The binder covered a surface of its target, a DUF6950 family protein from Ancylobacter, where hydrophobic strands and an exposed strand edge lay between acidic loops and arginine-bearing helices. It did so with two helices and a short intervening strand. All structures and effects on binding described here came from a prediction model, not from laboratory measurement.

Target sequence: MLASYLRELARHPHVWGERDCILIVADWWRLNHGLDPAASWRGTYHDEEGCRARLAERGGLLRVVRSAMREAGARRTFEPILGDVGLARAGDVIVGAIALGGGRWIGKSPEGIARFRARHVIAWSLR

Starting binder sequence: QMTIEEARELLKEADSGFLDEFSKIIKEAIKGQGGTVPEVDFSKYKTKKSEKILKAYDLMVKEEDEEEEEEQ

Structure prediction before any mutation:
């Protein structure tokens, strides 16, 4: 399931408010659970400036994602495994990412998807 | 020692630039590795700024955990 999702993720362009670095986590969760944790978030912005404005209005990326995952009933994990979701630290910033296990992650940007090794800030069990 | 207010300000700054920085690093990795799915190692990325931002996120996660416990 994850491999097929990653193939789809690689084929589709980054689109702000529909398929972006934050929403890939929500889409993966939705595929596995049938509930979109980003339902009220999706479609509220259409460019990077819009995304920043929406985040600022709601207290920032950490609070927005954390609130959405809490509302979706997700359980925290402190040792993310393959398929878990979280916010991973990419240098000076955090991004939404899907865990590969062993401190490895998949994330999406306008430039494409990437695998990366990083510490996470917070993560949730897929199961 | 970092205060909650200092942490909030750092997170605002990080949120403001989050995709510019991530996109730039991915773009350079694609160019350097010649592939469409590069691999980047951020675990070795350690500057004073990045470590301070990490502490800010950790502090805010703890603060929000305490808020949730009190709401029960």
């Amino acid at each position: 399931m994850l491999a097929s999702y990653l193939r789809e993720l690689a084929r589709h362009p980054h689109v702000w408010g529909e398929r972006d670095c934050i929403l890939i986590v929500a889409d993966w969760w939705r595929l596995n659970h049938g509930l979109d944790p980003a339902a009220s978030w999706r479609g509220t912005y259409h460019d990077e400036e819009g995304c920043r404005a929406r985040l600022a209005e709601r207290g920032g990326l950490l609070r927005v994602v954390r609130s959405a995952m809490r509302e979706a009933g997700a359980r925290r994990t402190f040792e993310p495994i393959l398929g878990d979701v979280g916010l991973a630290r990419a240098g000076d910033v955090i991004v939404g990412a899907i865990a590969l296990g062993g401190g490895r992650w998949i994330g999406k940007s306008p430039e494409g998807i990437a695998r990366f090794r990083a510490r996470h800030v917070i993560a949730w069990s897929l199961r | 020692q970092m205060t909650i207010e200092e942490a909030r300000e750092l997170l605002k700054e990080a949120d403001s630039g989050f995709l510019d920085e991530f996109s730039k690093i991915i773009k350079e990795a694609i160019k350097g590795q010649g592939g469409t799915v590069p691999e980047v190692d951020f675990s070795k990325y350690k500057t004073k700024k990045s470590e301070k931002i990490l502490k800010a996120y950790d502090l805010m996660v703890k603060e929000e955990d305490e808020e949730e416990e009190e709401e029960q």

Each step changed binder residues in the running best and was judged against it. The first, Glu39→Val in the strand with Tyr57→Asn in the second helix, was computed to be unfavorable. Glu39 had rested against target Arg115, and Tyr57 against target Leu62, Ile94 and Val121. The variant could not be placed reliably, so its contacts offered no explanation, and the starting design stayed.

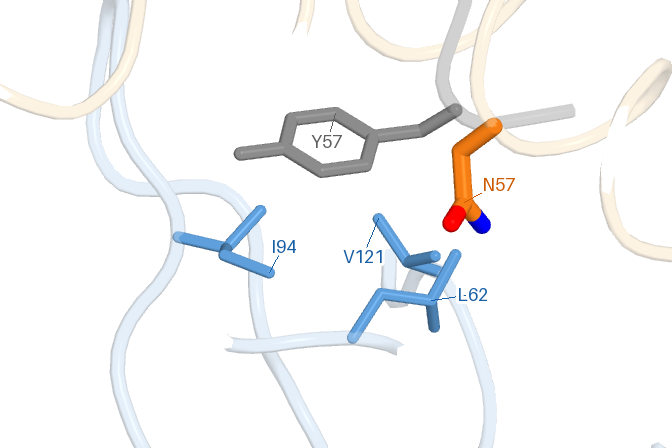
Binder Tyr57→Asn is overlaid on the earlier design's pose, with the old side chain gray, the new one orange, and target Leu62, Ile94 and Val121 blue. Only one of the repeated predictions is pictured each time, with dashes for its possible hydrogen bonds; the text goes by what most predictions agree on, which may be fewer bonds.

Phe18→Met in the first helix and Pro38→Val in the strand were together computed to be favorable, and both were kept. Phe18 had touched target Cys21, Leu55 and Val93, whereas the flexible methionine reached Leu61 and Val95. Val38 retained a backbone hydrogen bond to target Arg115 and added one to Ile113. Unlike proline, valine has an amide hydrogen to donate, which may have improved strand pairing, though neither change was tested alone.

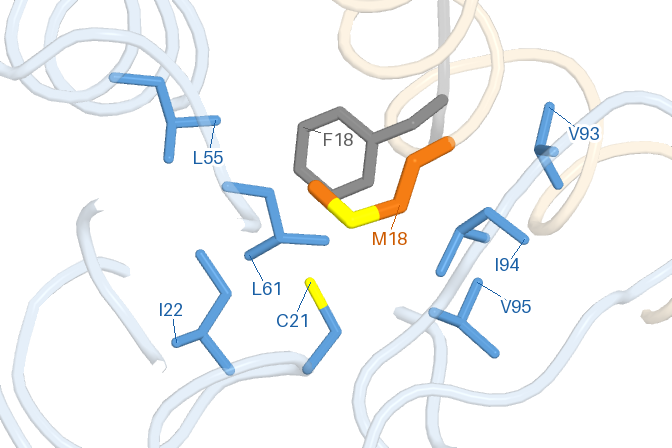
Binder Phe18→Met is shown among target Cys21, Leu55, Leu61, Val93 and Val95.

The next step, Leu19→Phe in the first helix with Leu54→Met in the second, was computed to be favorable and became the running best. Leu19 had met target Trp16 and Arg52, and the ring additionally reached Glu48, Cys51 and Leu55. Met54 extended beyond target Arg89 to Asp92, Val93 and Ile94. Both covered more surface, but the gain could not be assigned to either.

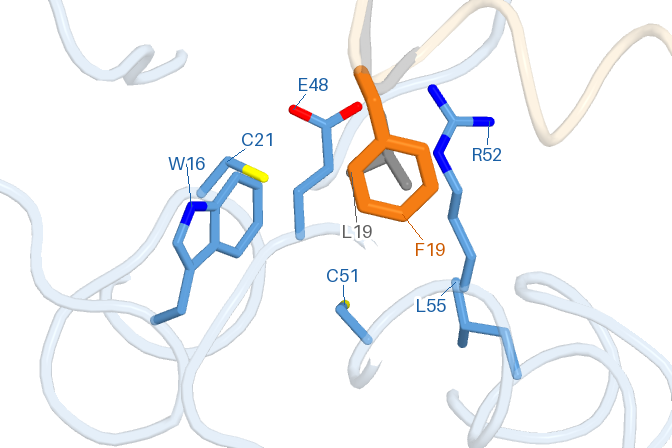
Binder Leu19→Phe is shown with target Trp16, Glu48, Cys51, Arg52 and Leu55.

In the first helix, Phe22→Ala with Lys27→Arg was computed to be unfavorable and was dropped. Phe22 had nestled among target Ala90, Val95, Gly107, Ser109 and Phe116, while alanine only grazed Val93 and Val95. Arg27 added a salt bridge to target Glu111, apparently too little to offset the vacated hydrophobic space.

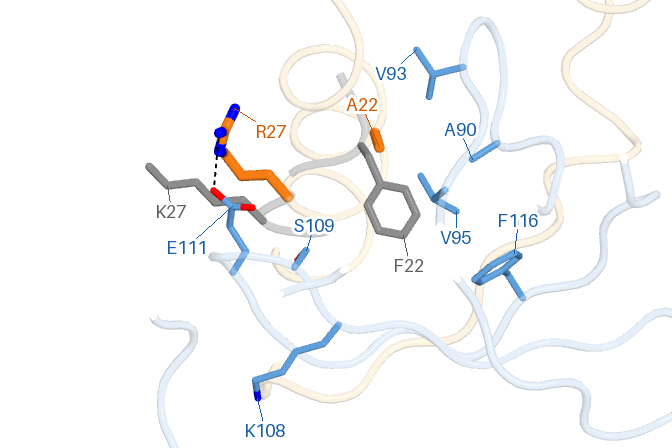
Binder Phe22→Ala and Lys27→Arg appear with target Ala90, Val95, Ser109, Glu111 and Phe116.

Pairing Thr47→Tyr, in the loop after the strand, with Tyr57→Met was computed to be strongly unfavorable, and neither was kept. Tyr47 still touched target Asp92 but lacked threonine's hydrogen bonds to it. Met57 held target Ile94 and Val121 but lost Leu62, and binder Met54 lost target Val93 and Ile94. Either the missing polar bonds or the looser helix packing could have been responsible.

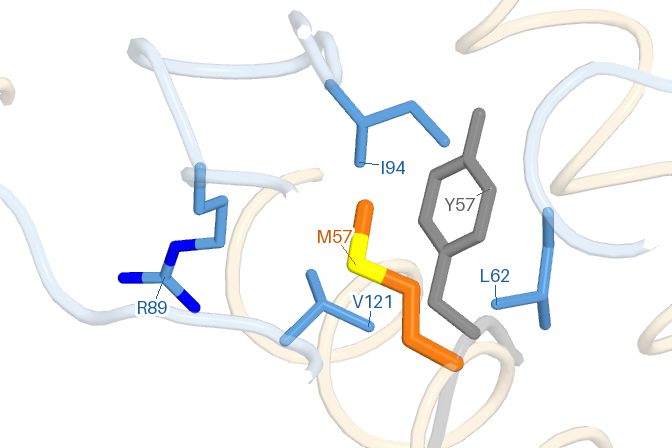
Binder Tyr57→Met is shown beside target Leu62, Arg89, Ile94 and Val121.

Asp20→Glu, in the first helix, was computed to be neutral and was not adopted. Aspartate had formed a salt bridge with target Arg52 while lying near the negative Glu48. Glutamate lost the bridge and only brushed Glu48, so an attraction and a repulsion may have faded together.

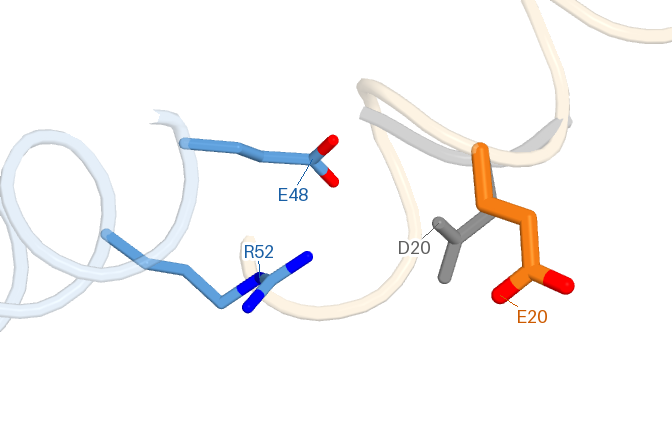
Binder Asp20→Glu is drawn with target Glu48 and Arg52.

On its own, Lys27→Arg made no appreciable computed difference, and lysine stayed. Both side chains lay against target Glu111, with arginine adding a salt bridge. This pointed to Phe22→Ala as the costly half of the earlier pair.

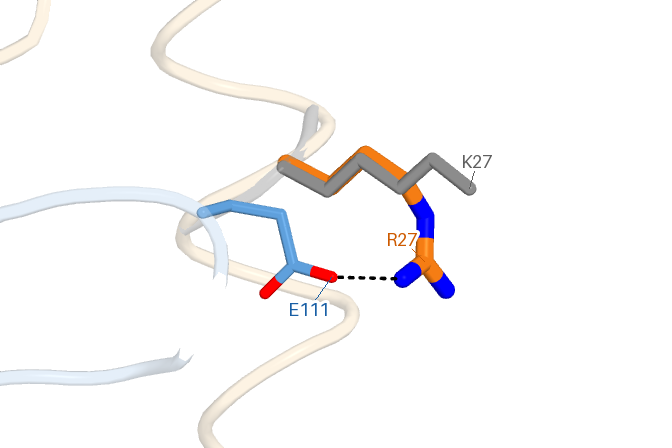
Binder Lys27→Arg appears beside target Glu111.

The combination of Glu39→Ala and Tyr57→Asn was computed to be unfavorable and was discarded. Alanine gave up a salt bridge and most contact with target Arg115. Asparagine stayed by target Ile94 and Val121 but no longer reached Leu62. A small polar residue plausibly suited that hydrophobic patch poorly, although the lost charge pair could also have mattered.

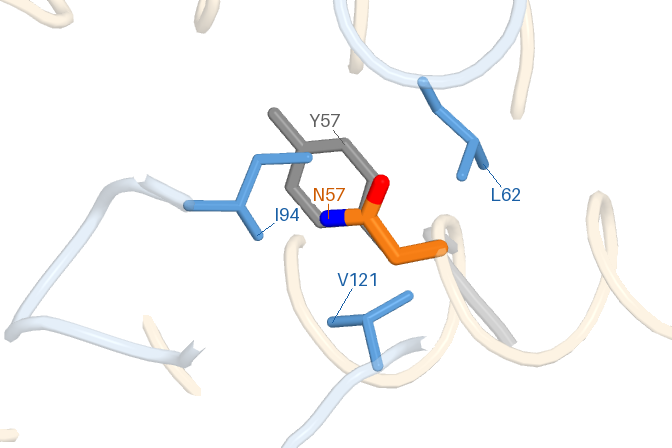
Binder Tyr57→Asn is shown with target Leu62, Ile94 and Val121.

With Phe19→Val, the computed result was essentially unchanged, and phenylalanine remained. Valine kept target Trp16 and Glu48 but released Cys51, Arg52 and Leu55, while binder Met18 picked up target Ile94. The ring's wider reach therefore seemed dispensable.

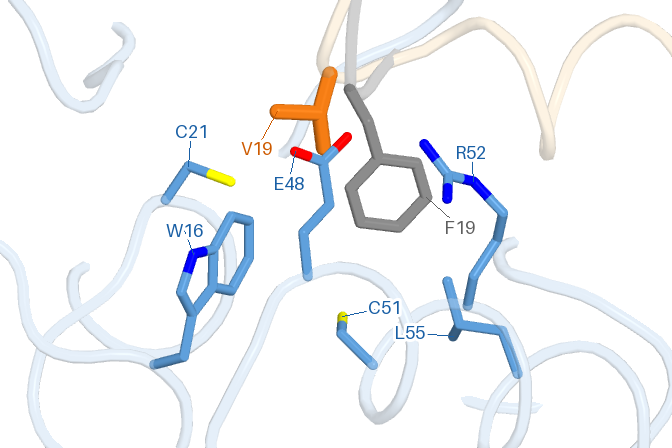
Binder Phe19→Val is drawn among target Trp16, Glu48, Cys51, Arg52 and Leu55.

Val40→His in the strand, with Ser50→Asp in the second helix, was computed to be strongly unfavorable and was rejected. His40 kept the backbone bond to target Arg115 and added one to Arg117. Ser50 had hydrogen-bonded to target Asp92; aspartate bonded to that residue's backbone but brought two negative charges together. Repulsion was a plausible cause, though histidine's role was not isolated and binder Phe19 also lost target Glu48, Cys51 and Arg52.

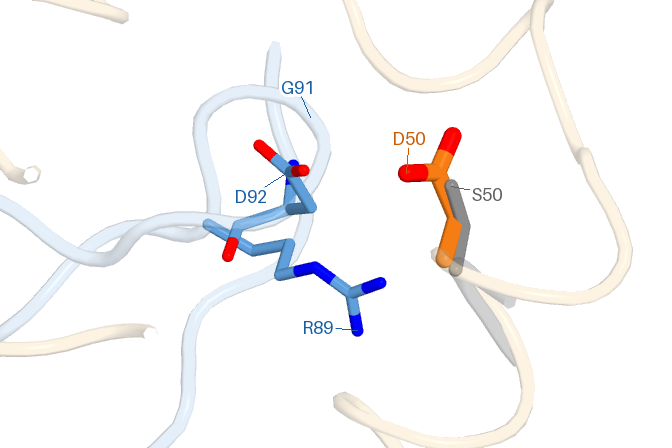
Binder Ser50→Asp appears with target Arg89, Gly91 and Asp92.

In the second helix, Met54→Gln with Glu64→Tyr was computed to be neutral, leaving the running best in place. Gln54 exchanged methionine's packing for a hydrogen bond to target Arg89 and contact with Arg119. Tyr64 lost salt bridges to target Arg63 and Arg66 but lay along both and against Leu62. The new interactions may have balanced the old.

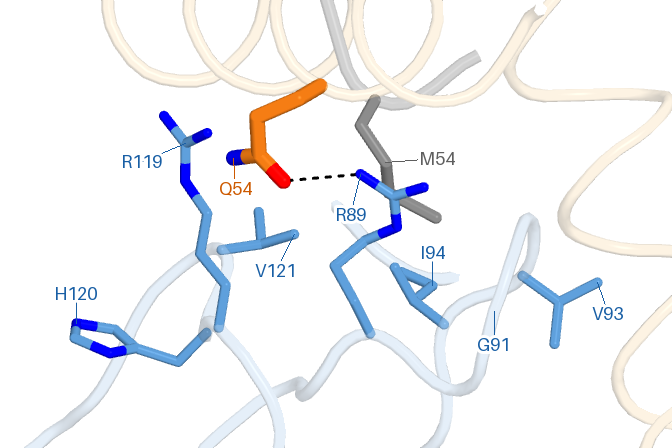
Binder Met54→Gln is shown with target Arg89, Val93, Ile94 and Arg119.

Asp15→Glu and Phe19→Gln, both in the first helix, were computed to have little net effect and were not retained. Either acid hydrogen-bonded to the backbone of target Leu61. Gln19, like valine, kept target Trp16 and Glu48, again suggesting a tolerant position.

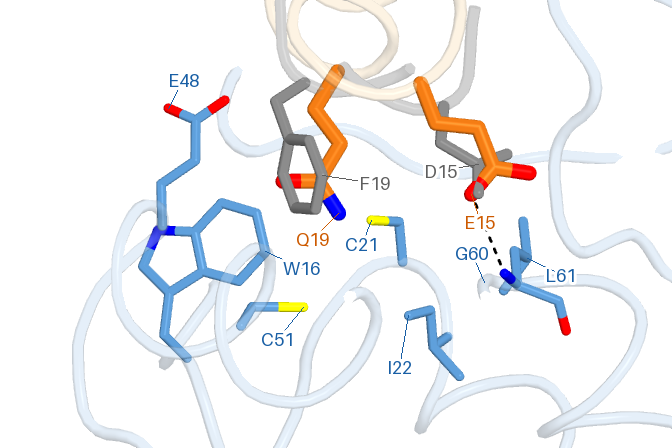
Binder Phe19→Gln and Asp15→Glu are drawn with target Trp16, Glu48, Gly60 and Leu61.

A step combining Asp20→Glu and Glu64→Asp was computed to be neutral and was set aside. Glu20 again lost the bridge to target Arg52. The shorter Asp64 still paired with target Arg63 and touched Arg66 without bridging to it, so that bridge appeared nonessential.

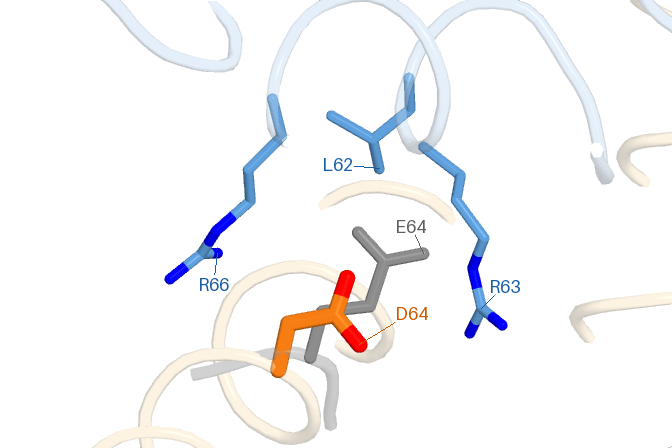
Binder Glu64→Asp appears beside target Leu62, Arg63 and Arg66.

Glu21→Tyr, in the first helix, was computed to be favorable and entered the running best. Glutamate had scarcely reached target Val93. Tyrosine lay across target Gly91, Asp92 and Val93 and hydrogen-bonded to the Asp92 backbone, although binder Thr47 lost a hydrogen bond to that residue. The gain belonged to this single change, probably because an uncharged ring with a polar tip suited the acidic loop better than another acid.

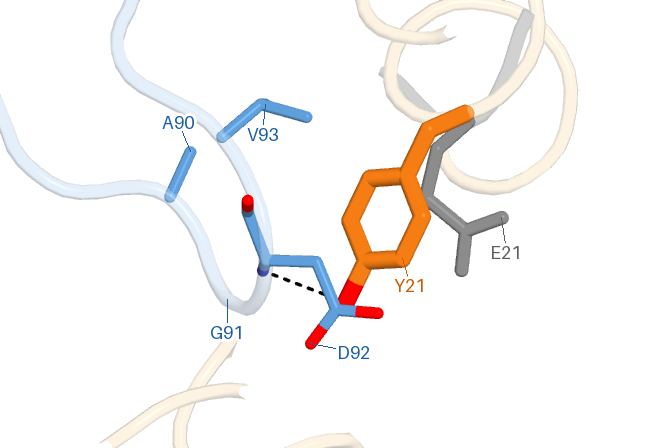
Binder Glu21→Tyr is shown with target Ala90, Gly91, Asp92 and Val93.

For Lys24→Arg in the first helix with Glu64→Leu, the computed outcome was neutral, and neither carried forward. Position 24 made no lasting target contact with either side chain. Leu64, like tyrosine, replaced salt bridges with packing against target Leu62, Arg63 and Arg66, perhaps using the arginines' nonpolar stems.

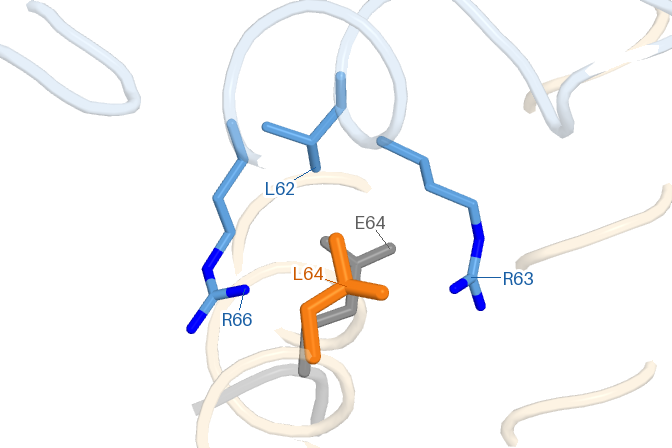
Binder Glu64→Leu is drawn with target Leu62, Arg63 and Arg66.

Ser16→Ala, in the first helix, was computed to be neutral, so serine stayed. Both residues hydrogen-bonded to target Arg52 through their own backbone, which presumably made the hydroxyl unnecessary.

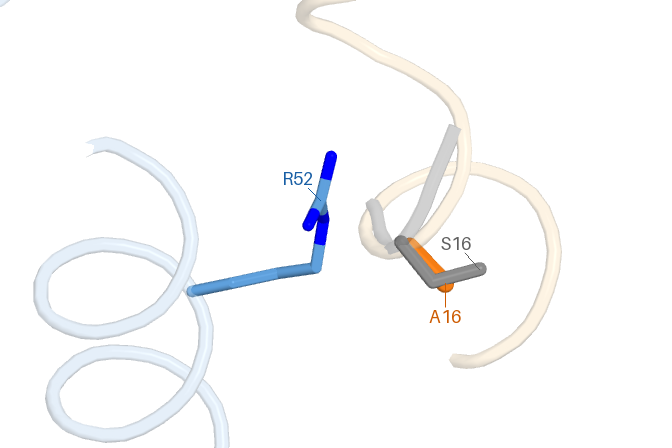
Binder Ser16→Ala appears beside target Arg52.

The best design overall carried Phe18→Met, Leu19→Phe, Glu21→Tyr, Pro38→Val and Leu54→Met. It was computed to be far more favorable than the start, with a confidently predicted interface.

Final binder sequence: QMTIEEARELLKEADSGMFDYFSKIIKEAIKGQGGTVVEVDFSKYKTKKSEKIMKAYDLMVKEEDEEEEEEQ

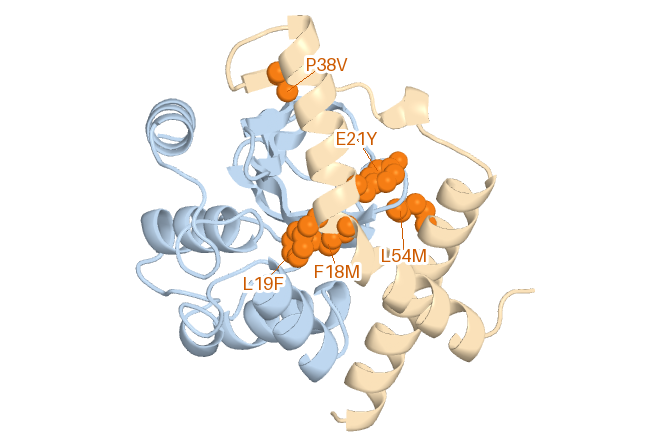
The whole final complex is shown with the target pale blue, the binder pale orange, and side chains that differ from the start as orange spheres.

The predictions favored a binder with two aromatic anchors on its first helix: Phe22 against target Ala90 and Val95, and Tyr21 across the target's Gly91–Val93 segment. Evidence from paired changes also supported Met18 near target Leu61, Met54 near target Val93 and Ile94, and a residue at binder position 38 whose backbone could pair with target Ile113 and Arg115. Binder Tyr57, spanning target Leu62, Ile94 and Val121, looked worth preserving, since every replacement fared worse, though always alongside another change.

Binder position 19 accepted aromatic, small branched or polar side chains that kept contact with target Trp16 and Glu48. Binder position 64 took acidic or hydrophobic ones, and like-for-like swaps of charged residues brought no predicted gain. The predictions argued against shrinking binder Phe22 and, less certainly, against disturbing the partners of target Asp92 with a bulky ring at binder position 47 or a negative charge at position 50.